# Mutating a minibinder against proteasome subunit alpha type-6-B

The target is proteasome subunit alpha type-6-B from Arabidopsis thaliana.

Target sequence: MSRGSGAGYDRHITIFSPEGRLFQVEYAFKAVKAAGITSIGVRGKDSVCVVTQKKVPDKLLDQSSVSHLFPVTKYLGLLATGMTADSRSLVQQARNEAAEFRFQYGYEMPADILAKWIADKSQVYTQHAYMRPLGVVAMVLGIDEERGPLLYKCDPAGHFYGHKATSAGMKEQEAVNFLEKKMKENPAFTYDETVQTAISALQSVLQEDFKATEIEVGVVRADDPLFRSLRTEEIDEHLTAISERD

Starting binder sequence: GPLEFLNSLTDEEMELMRSKNEDAYEKLMQAIFNRDPNAEKILKEFFKNYDFTEEEVEKFLKKFKQ

This is the structural model for those sequences.
Amino acid sequence: MSRGSGAGYDRHITIFSPEGRLFQVEYAFKAVKAAGITSIGVRGKDSVCVVTQKKVPDKLLDQSSVSHLFPVTKYLGLLATGMTADSRSLVQQARNEAAEFRFQYGYEMPADILAKWIADKSQVYTQHAYMRPLGVVAMVLGIDEERGPLLYKCDPAGHFYGHKATSAGMKEQEAVNFLEKKMKENPAFTYDETVQTAISALQSVLQEDFKATEIEVGVVRADDPLFRSLRTEEIDEHLTAISERD
Amino acid sequence: GPLEFLNSLTDEEMELMRSKNEDAYEKLMQAIFNRDPNAEKILKEFFKNYDFTEEEVEKFLKKFKQ
Repeated sequence: MSRGSGAGYDRHITIFSPEGRLFQVEYAFKAVKAAGITSIGVRGKDSVCVVTQKKVPDKLLDQSSVSHLFPVTKYLGLLATGMTADSRSLVQQARNEAAEFRFQYGYEMPADILAKWIADKSQVYTQHAYMRPLGVVAMVLGIDEERGPLLYKCDPAGHFYGHKATSAGMKEQEAVNFLEKKMKENPAFTYDETVQTAISALQSVLQEDFKATEIEVGVVRADDPLFRSLRTEEIDEHLTAISERD
Repeated sequence: GPLEFLNSLTDEEMELMRSKNEDAYEKLMQAIFNRDPNAEKILKEFFKNYDFTEEEVEKFLKKFKQ
């Protein structure tokens, strides 16, 4: 049931103009920043890693209910930060789209196709009345048979870009600066370097030494392309390696 | 309005609000972004329930009404 077309919510509302839609995109970018979560993505020689802060305010909460890191398929990971409800909606729709893709074409949805679909969906919201852009930045990771490790970032304006390293959320520029320095020093990270660089970027930018329970780390590897979240023990091993190197 | 309020917040103002209570802040920001009809009421309750100075409250409410 709709009240939109005649119930006093008339067509003079500025959100229908091109100028009004532009402001809604700005609001969506601001909403991502307001969530206060910083995330990092790093593409290595043969792997991709994403890492994000995890809000676990109560140990009785199910960790999956506060997660920002989601499998879309066995082979595709999605990190989605910003407004929680929007993130969860995006994940569900992405999973449905990936399933339909596999059914229709008979092979697994590629990472770039998912990233494009996310961006196209965000762009639809910027062009339709009564809709707002999702308040979400998404990172898509996967291993492509022809192109190897892929990392994409999708923004609320409907753009998507492939990255060697990227960031989203608070302190984004500081994270990019850190990552650029590291990539100048080493243009081809091993798996361990990929993970540890992503975690170090997050720790450096936030000026905080995280416990393994305070972050989520997702990976795909060329020799084992199943997307997975690292267990706490694995994260702790990387945190220890970072600490001993410093 | 609520979206203009959201857009007017500085990083420092967002961190101030978030520092008071992360769960309440997240619910408030979600309501503002969704243009919940109760967004102003939720904002006022947020200020009442957490430790803000009168000057801070006046500043934020002025921003909300612009």

Every structure and outcome here is a computed prediction, and none has been measured in a laboratory.

## L6D/Y25I

What happens under L6D/Y25I, when binder Leu6 rests against target Lys30 and Ala31, and binder Tyr25 touches target Ala34 and hydrogen-bonds to its backbone? Predicted affinity decreases sharply, and the mutant has no reliable placement. A charge in a nonpolar contact or the missing hydroxyl could be responsible.

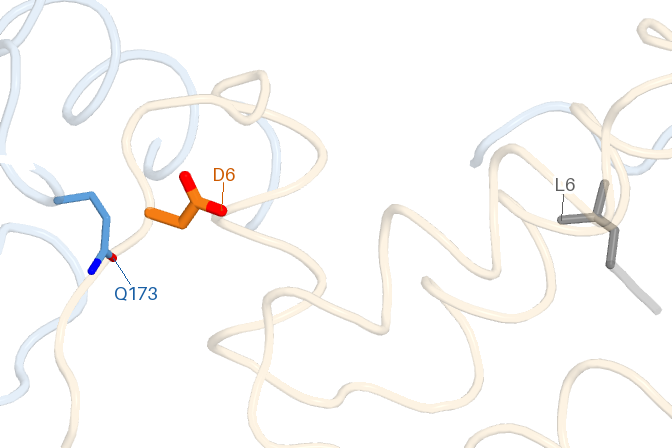
L6D near target Gln173, with the old binder laid onto the new pose, the old side chain gray, the new one orange and target residues blue. The close-ups each come from a single predicted structure, whose polar contacts are dashed; the text goes by what most predictions agree on, which may be fewer bonds.

## L6Y/N34R

How does L6Y/N34R fare, enlarging the same leucine and replacing binder Asn34, which hydrogen-bonds to target Arg132? The predicted loss is large, with no dependable pose. Tyrosine may crowd the site, or the new arginine may repel target Arg132.

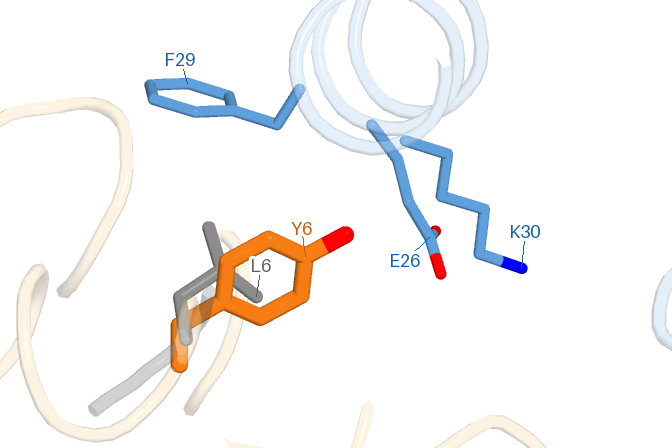
L6Y with target Glu26, Phe29 and Lys30, the old binder laid onto the new pose.

## L9R

Binder Leu9, in a loop, bonds to target Lys30 through its own backbone, so does L9R matter? Computed binding goes down steeply, and the pose becomes uncertain. The leucine side chain may hold the loop in shape, a job poorly suited to a charged residue.

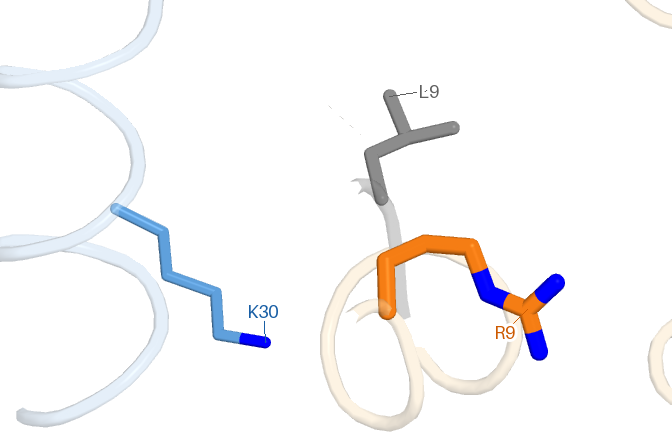
L9R beside target Lys30.

## F33Y

Binder Phe33, on helix 3, sits among target Tyr27, Ala28, Ala31, Met83, Arg132, Leu134 and Gly135. What does the hydroxyl of F33Y do? Predicted affinity increases, and this mutant becomes the working design.

The ring keeps all those neighbors except Leu134 and adds a hydrogen bond to the backbone of target Pro133, while binder Glu22 comes against target Lys55. The new bond may help in this setting by giving a backbone group a polar partner.

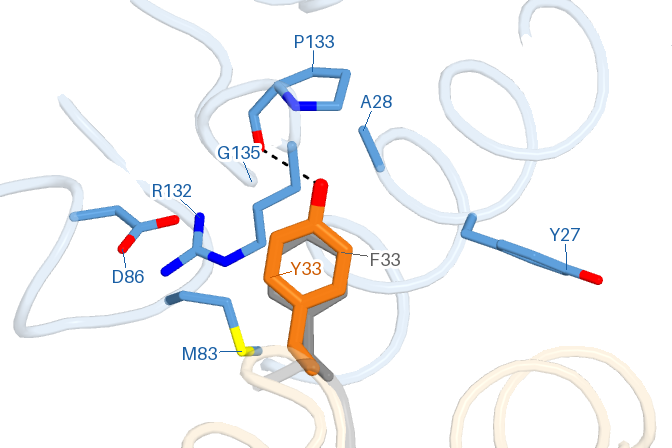
F33Y among target Tyr27, Met83, Arg132 and Pro133.

## R18V

On helix 2, binder Arg18 bonds to the backbone of target Ala35 and touches Gly36. What follows from R18V? The mutant badly underperforms in silico and finds no convincing pose. Valine probably lacks the reach for this part of the target, and its branched shape is also less suited to a helix.

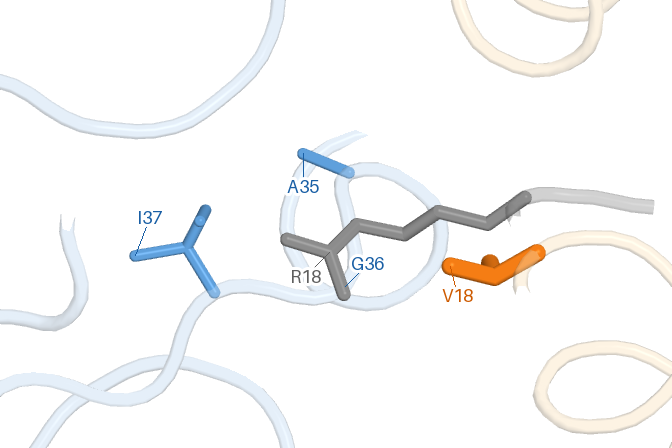
R18V with target Ala35, Gly36 and Ile37.

## E22S/D23Q

Binder Glu22 touches target Lys55 and bonds to the Val56 backbone, while binder Asp23 has no steady partner. Does neutralizing both with E22S/D23Q matter? The pair is predicted to be tolerated, but is not kept. Ser22 grazes target Pro57 and Gln23 leans on it, suggesting that the old contacts with this loop are replaceable.

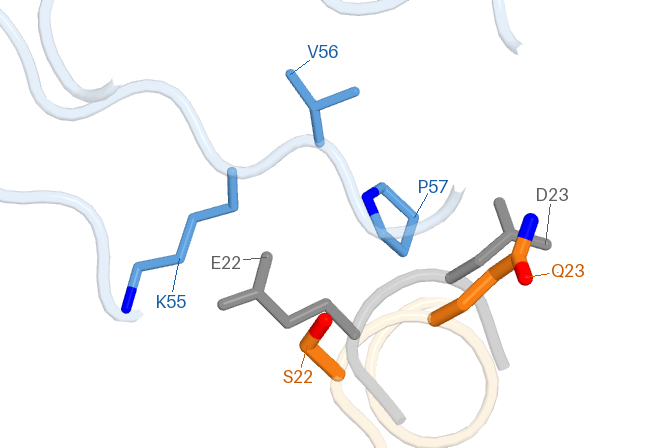
E22S/D23Q beside target Lys55, Val56 and Pro57.

## L9E/M14I

What about L9E/M14I, which changes the loop leucine bonded to target Lys30 along with binder Met14, a neighbor of target Lys30, Lys33 and Ala34? Computed binding goes down.

Glu9 keeps the backbone bond, Ile14 reaches only target Ala34, and binder Leu6 loses target Ala31. A charge at position 9 may again unsettle the loop, though this pair cannot separate the two effects.

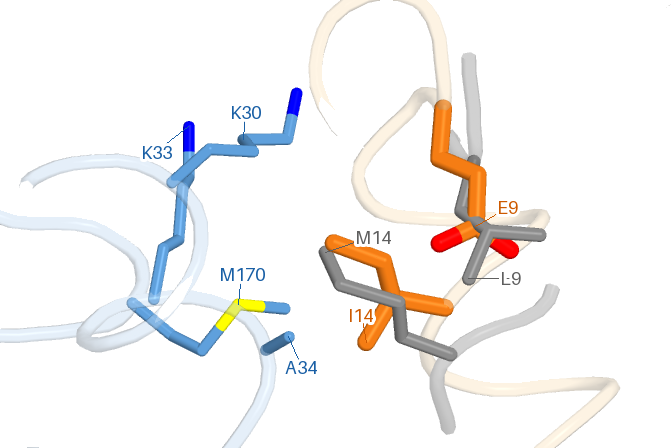
L9E/M14I with target Lys30, Lys33, Ala34 and Met170.

## N7M/R35Q

Binder Asn7, on helix 1, hydrogen-bonds to target Glu26, touches it and Tyr27, and bonds through its backbone to target Lys30. Binder Arg35 has no lasting contact. How does N7M/R35Q compare? It brings a slight predicted gain, and both mutations enter the working design.

Met7 keeps the backbone bond and lies along target Glu26, Tyr27 and Lys30, while Gln35 stays unengaged. Methionine may suit the ring and the nonpolar stems of the charged side chains, but neither mutation is tested alone.

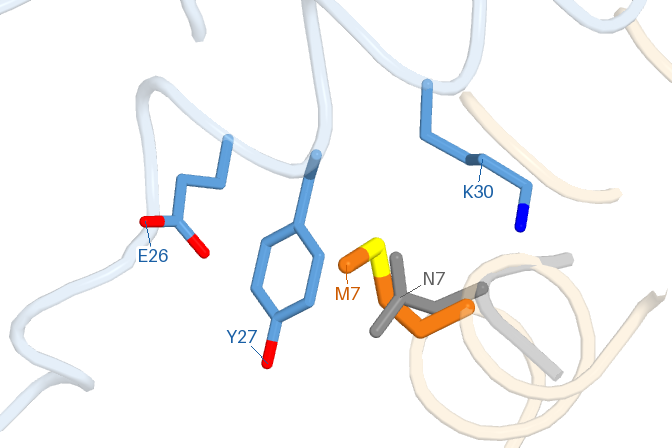
N7M against target Glu26, Tyr27 and Lys30.

## Y33F

What if Y33F now removes the hydroxyl that links binder Tyr33 to target Pro133? Predicted affinity is essentially unchanged, and tyrosine stays. Phe33 fills the same site and regains target Leu134, while binder Glu15 forms a salt bridge with target Lys55. The hydroxyl's value seems to depend on the surrounding sequence.

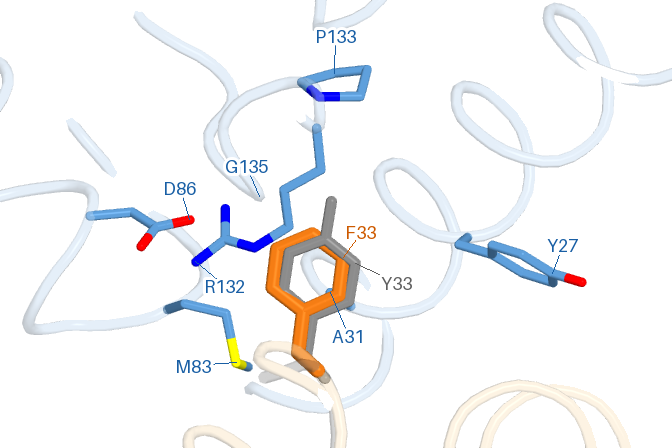
Y33F among target Tyr27, Met83, Arg132 and Pro133.

## M7E/M29E

Binder Met7 covers target Glu26, Tyr27 and Lys30, and binder Met29 meets target Ala34 and Met83. Can glutamates stand in, as in M7E/M29E? The pair is predicted to be severely damaging, leaving no trustworthy pose. Glu7 may be repelled by target Glu26, and Glu29 would probably have to shed water against a nonpolar patch.

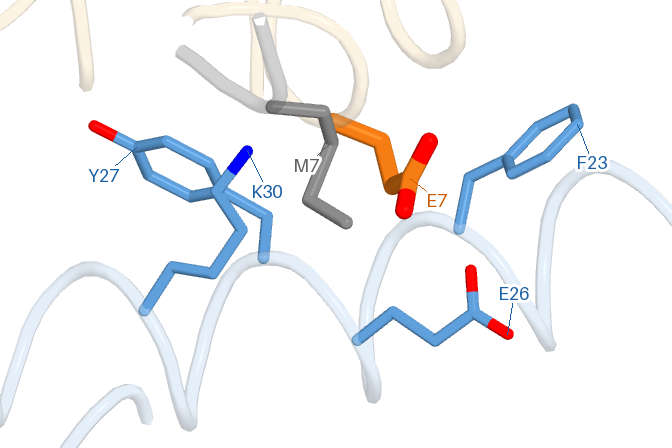
M7E with target Phe23, Glu26, Tyr27 and Lys30.

## D23W/Y25L

Binder Asp23 lies near the like charge of target Asp58, and binder Tyr25 bonds to the backbone of target Ala34. Where does D23W/Y25L lead? It produces a large predicted loss.

Trp23 reaches target Pro57 and Leu61, but Leu25 only brushes Ala34, and binder Met7 loses its backbone bond to target Lys30. Both mutants lacking Tyr25 fare very poorly, which suggests that it matters, although each carries another mutation.

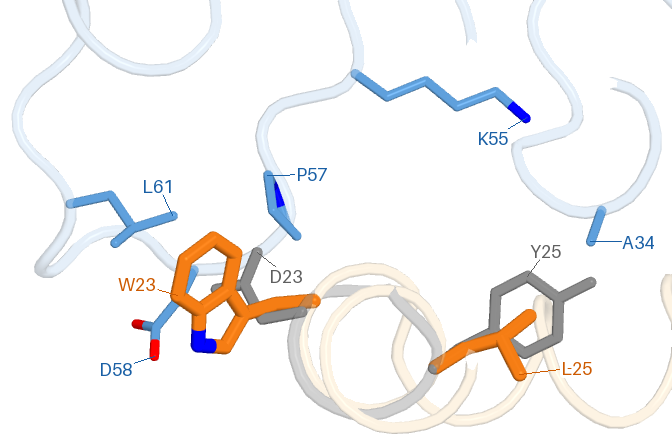
D23W/Y25L with target Ala34, Pro57, Asp58 and Leu61.

## M14I/E22P

With binder Met14 against target Lys30 and Ala34, and binder Glu22 against target Lys55, what does M14I/E22P do? The mutant outperforms the working design in silico and replaces it.

Ile14 touches only target Ala34, and Pro22 scarcely meets Lys55. Elsewhere, binder Glu15 gains target Met170, and binder Gln30 bonds to the backbone of target Thr84. Proline may steady the start of helix 3, but the contacts do not settle the cause, and M14I also appeared in a mutant that underperformed.

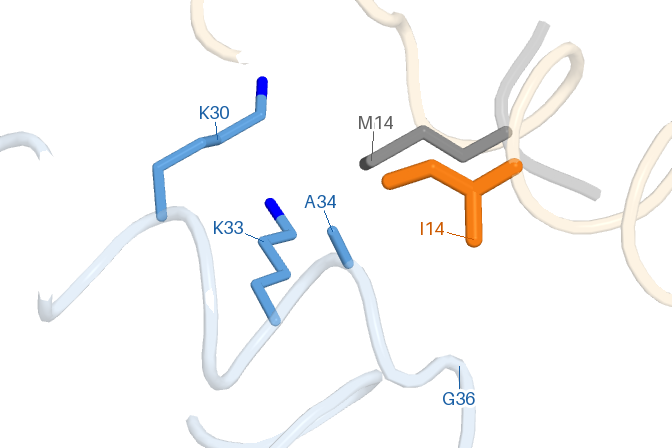
M14I beside target Lys30, Lys33, Ala34 and Gly36.

## R18Y/Y33W

Binder Arg18 and Tyr33 bond to the target backbone at Ala35 and Pro133, respectively. How do the rings of R18Y/Y33W fare? Predicted affinity decreases slightly.

Trp33 keeps the ring contacts and bonds to target Asp86 instead. Tyr18 gives up Ala35 and leans on target Lys55, which loses its salt bridge to binder Glu26. Those lost polar contacts may explain the small cost.

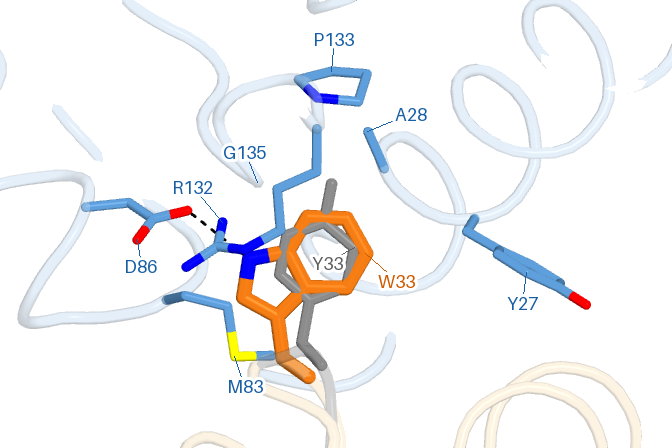
Y33W among target Tyr27, Met83, Asp86 and Arg132.

## Y33F/Q35R

Binder Tyr33 still bonds to target Pro133, and binder Gln35 skims target His12. What does restoring the original residues with Y33F/Q35R change? Computed binding holds level, and the working design stands. Phe33 keeps the ring contacts without the bond, and Arg35 finds no steady partner, again suggesting that the ring matters more than its hydroxyl.

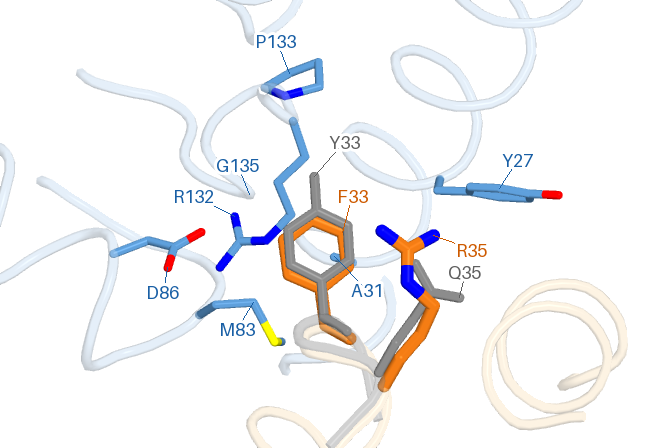
Y33F/Q35R with target Tyr27, Met83, Arg132 and Pro133.

## R18L/Y33Q

Suppose R18L/Y33Q replaces both the arginine bonded to target Ala35 and the ring lodged among target Tyr27, Met83 and Arg132. What then? Computed binding goes far down.

The pose shifts: Leu18 touches target Gly36 and Lys55 without a hydrogen bond, and Gln33 retains only Tyr27 and Met83 of the ring's neighbors. An underfilled aromatic site is a plausible cause, but R18V shows that a change at position 18 can be costly by itself.

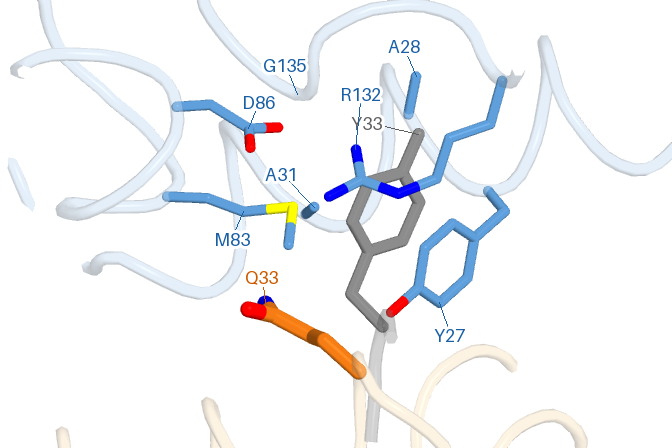
Y33Q among target Tyr27, Ala31, Met83 and Arg132.

## E15W/Y33W

Binder Glu15 touches target Met170, and binder Tyr33 occupies the site beside target Pro133. What does the added bulk of E15W/Y33W bring? It is predicted to be tolerated, with no gain to carry forward. Trp15 spreads over target Met170, Lys171 and Leu206, and Trp33 again bonds to target Asp86. There appears to be room for both, though the contacts do not explain why wider coverage earns nothing.

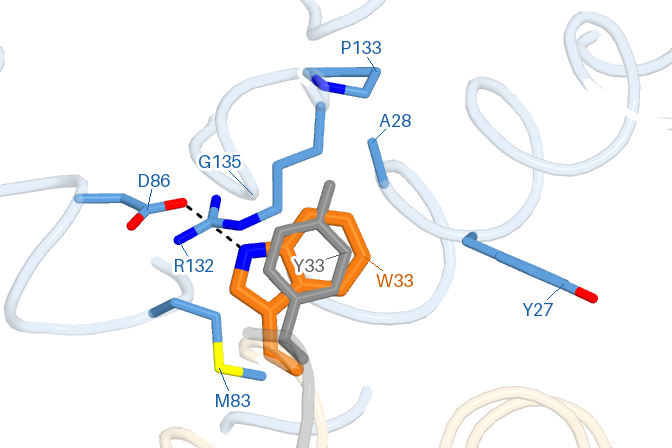
Y33W with target Tyr27, Met83, Asp86 and Pro133.

## L3Y

Near the binder's N-terminus, Leu3 rests on target Tyr27. Does L3Y make a difference? Predicted affinity stays about the same, and leucine remains. Tyr3 adds target Arg11, His12 and Phe23, but contacts at this edge may be too exposed to contribute much.

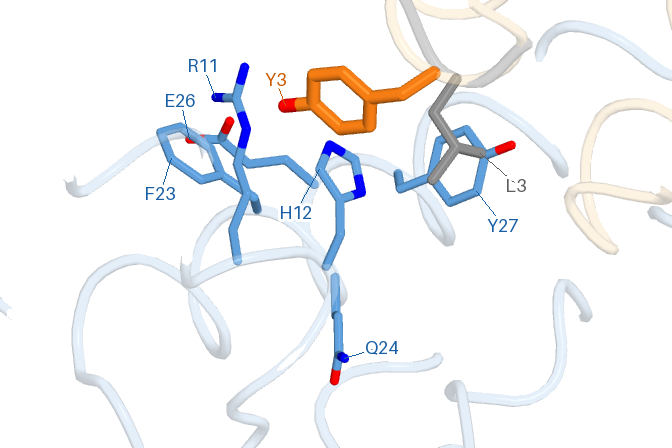
L3Y beside target Arg11, His12, Phe23 and Tyr27.

## R18Q/N34D

Binder Arg18 bonds to target Ala35, and binder Asn34 to target Arg132. How does shifting the charges with R18Q/N34D play out? Computed binding barely moves, and the pair is not adopted.

Gln18 preserves the Ala35 bond and adds one to target Lys55, which loses its salt bridge to binder Glu26. Asp34 forms a salt bridge with target Arg132 but sits near the like charge of target Asp86. These gains and costs may cancel.

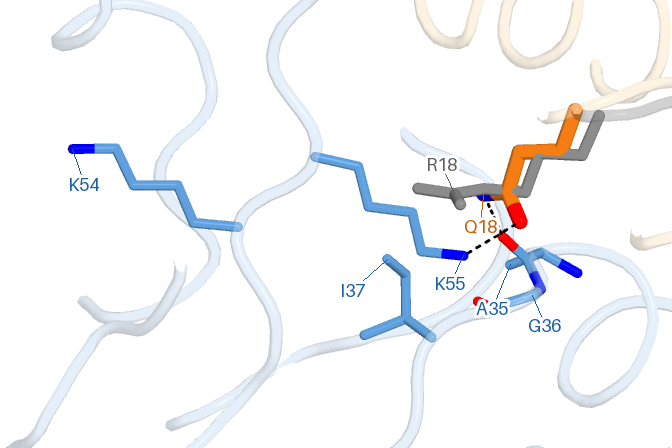
R18Q with target Ala35, Gly36 and Lys55.

## The resulting design

The best design carries N7M/M14I/E22P/F33Y/R35Q. It far outperforms the start in silico, and its interface is predicted with confidence.

Final binder sequence: GPLEFLMSLTDEEIELMRSKNPDAYEKLMQAIYNQDPNAEKILKEFFKNYDFTEEEVEKFLKKFKQ

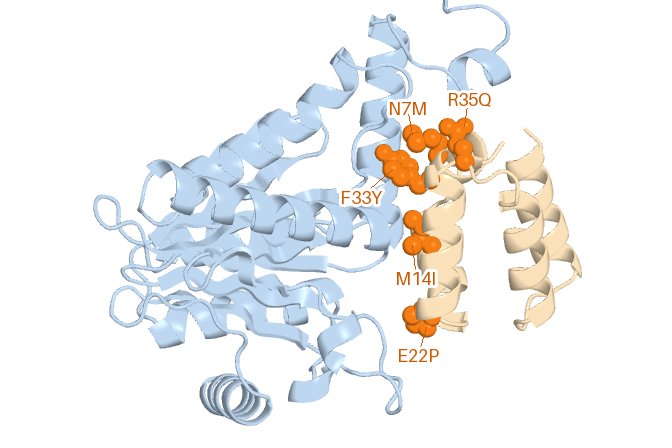
The whole final complex, with the target pale blue, the binder pale orange and side chains that differ from the start as orange spheres.

## What this target wants

The predictions favor an aromatic ring at binder position 33, among target Tyr27, Ala28, Ala31, Met83 and Arg132. Tyrosine leads in one background, while phenylalanine and tryptophan appear comparable in others. Around it, they favor nonpolar side chains: binder Leu6 and Met7 near target Lys30, Ile14 on target Ala34, and Met29 on target Met83. Binder Leu9 and Pro22 may help by shaping the scaffold.

Polar groups that reach the target backbone also appear favored, with binder Tyr25 at target Ala34 and binder Arg18 or Gln18 at target Ala35. Binder Asp11, Glu26, Gln30 and Asn34 complete the modelled network with target Lys33, Lys55, Thr84 and Arg132, respectively.

The clearest things to avoid are arginine at binder position 9 and valine at 18. Paired mutations also argue, less directly, against charge or bulk at 6, acids at 7 and 29, aliphatic residues at 25, and loss of the ring at 33. Larger aromatics at 3 and 15 add contacts without a predicted gain.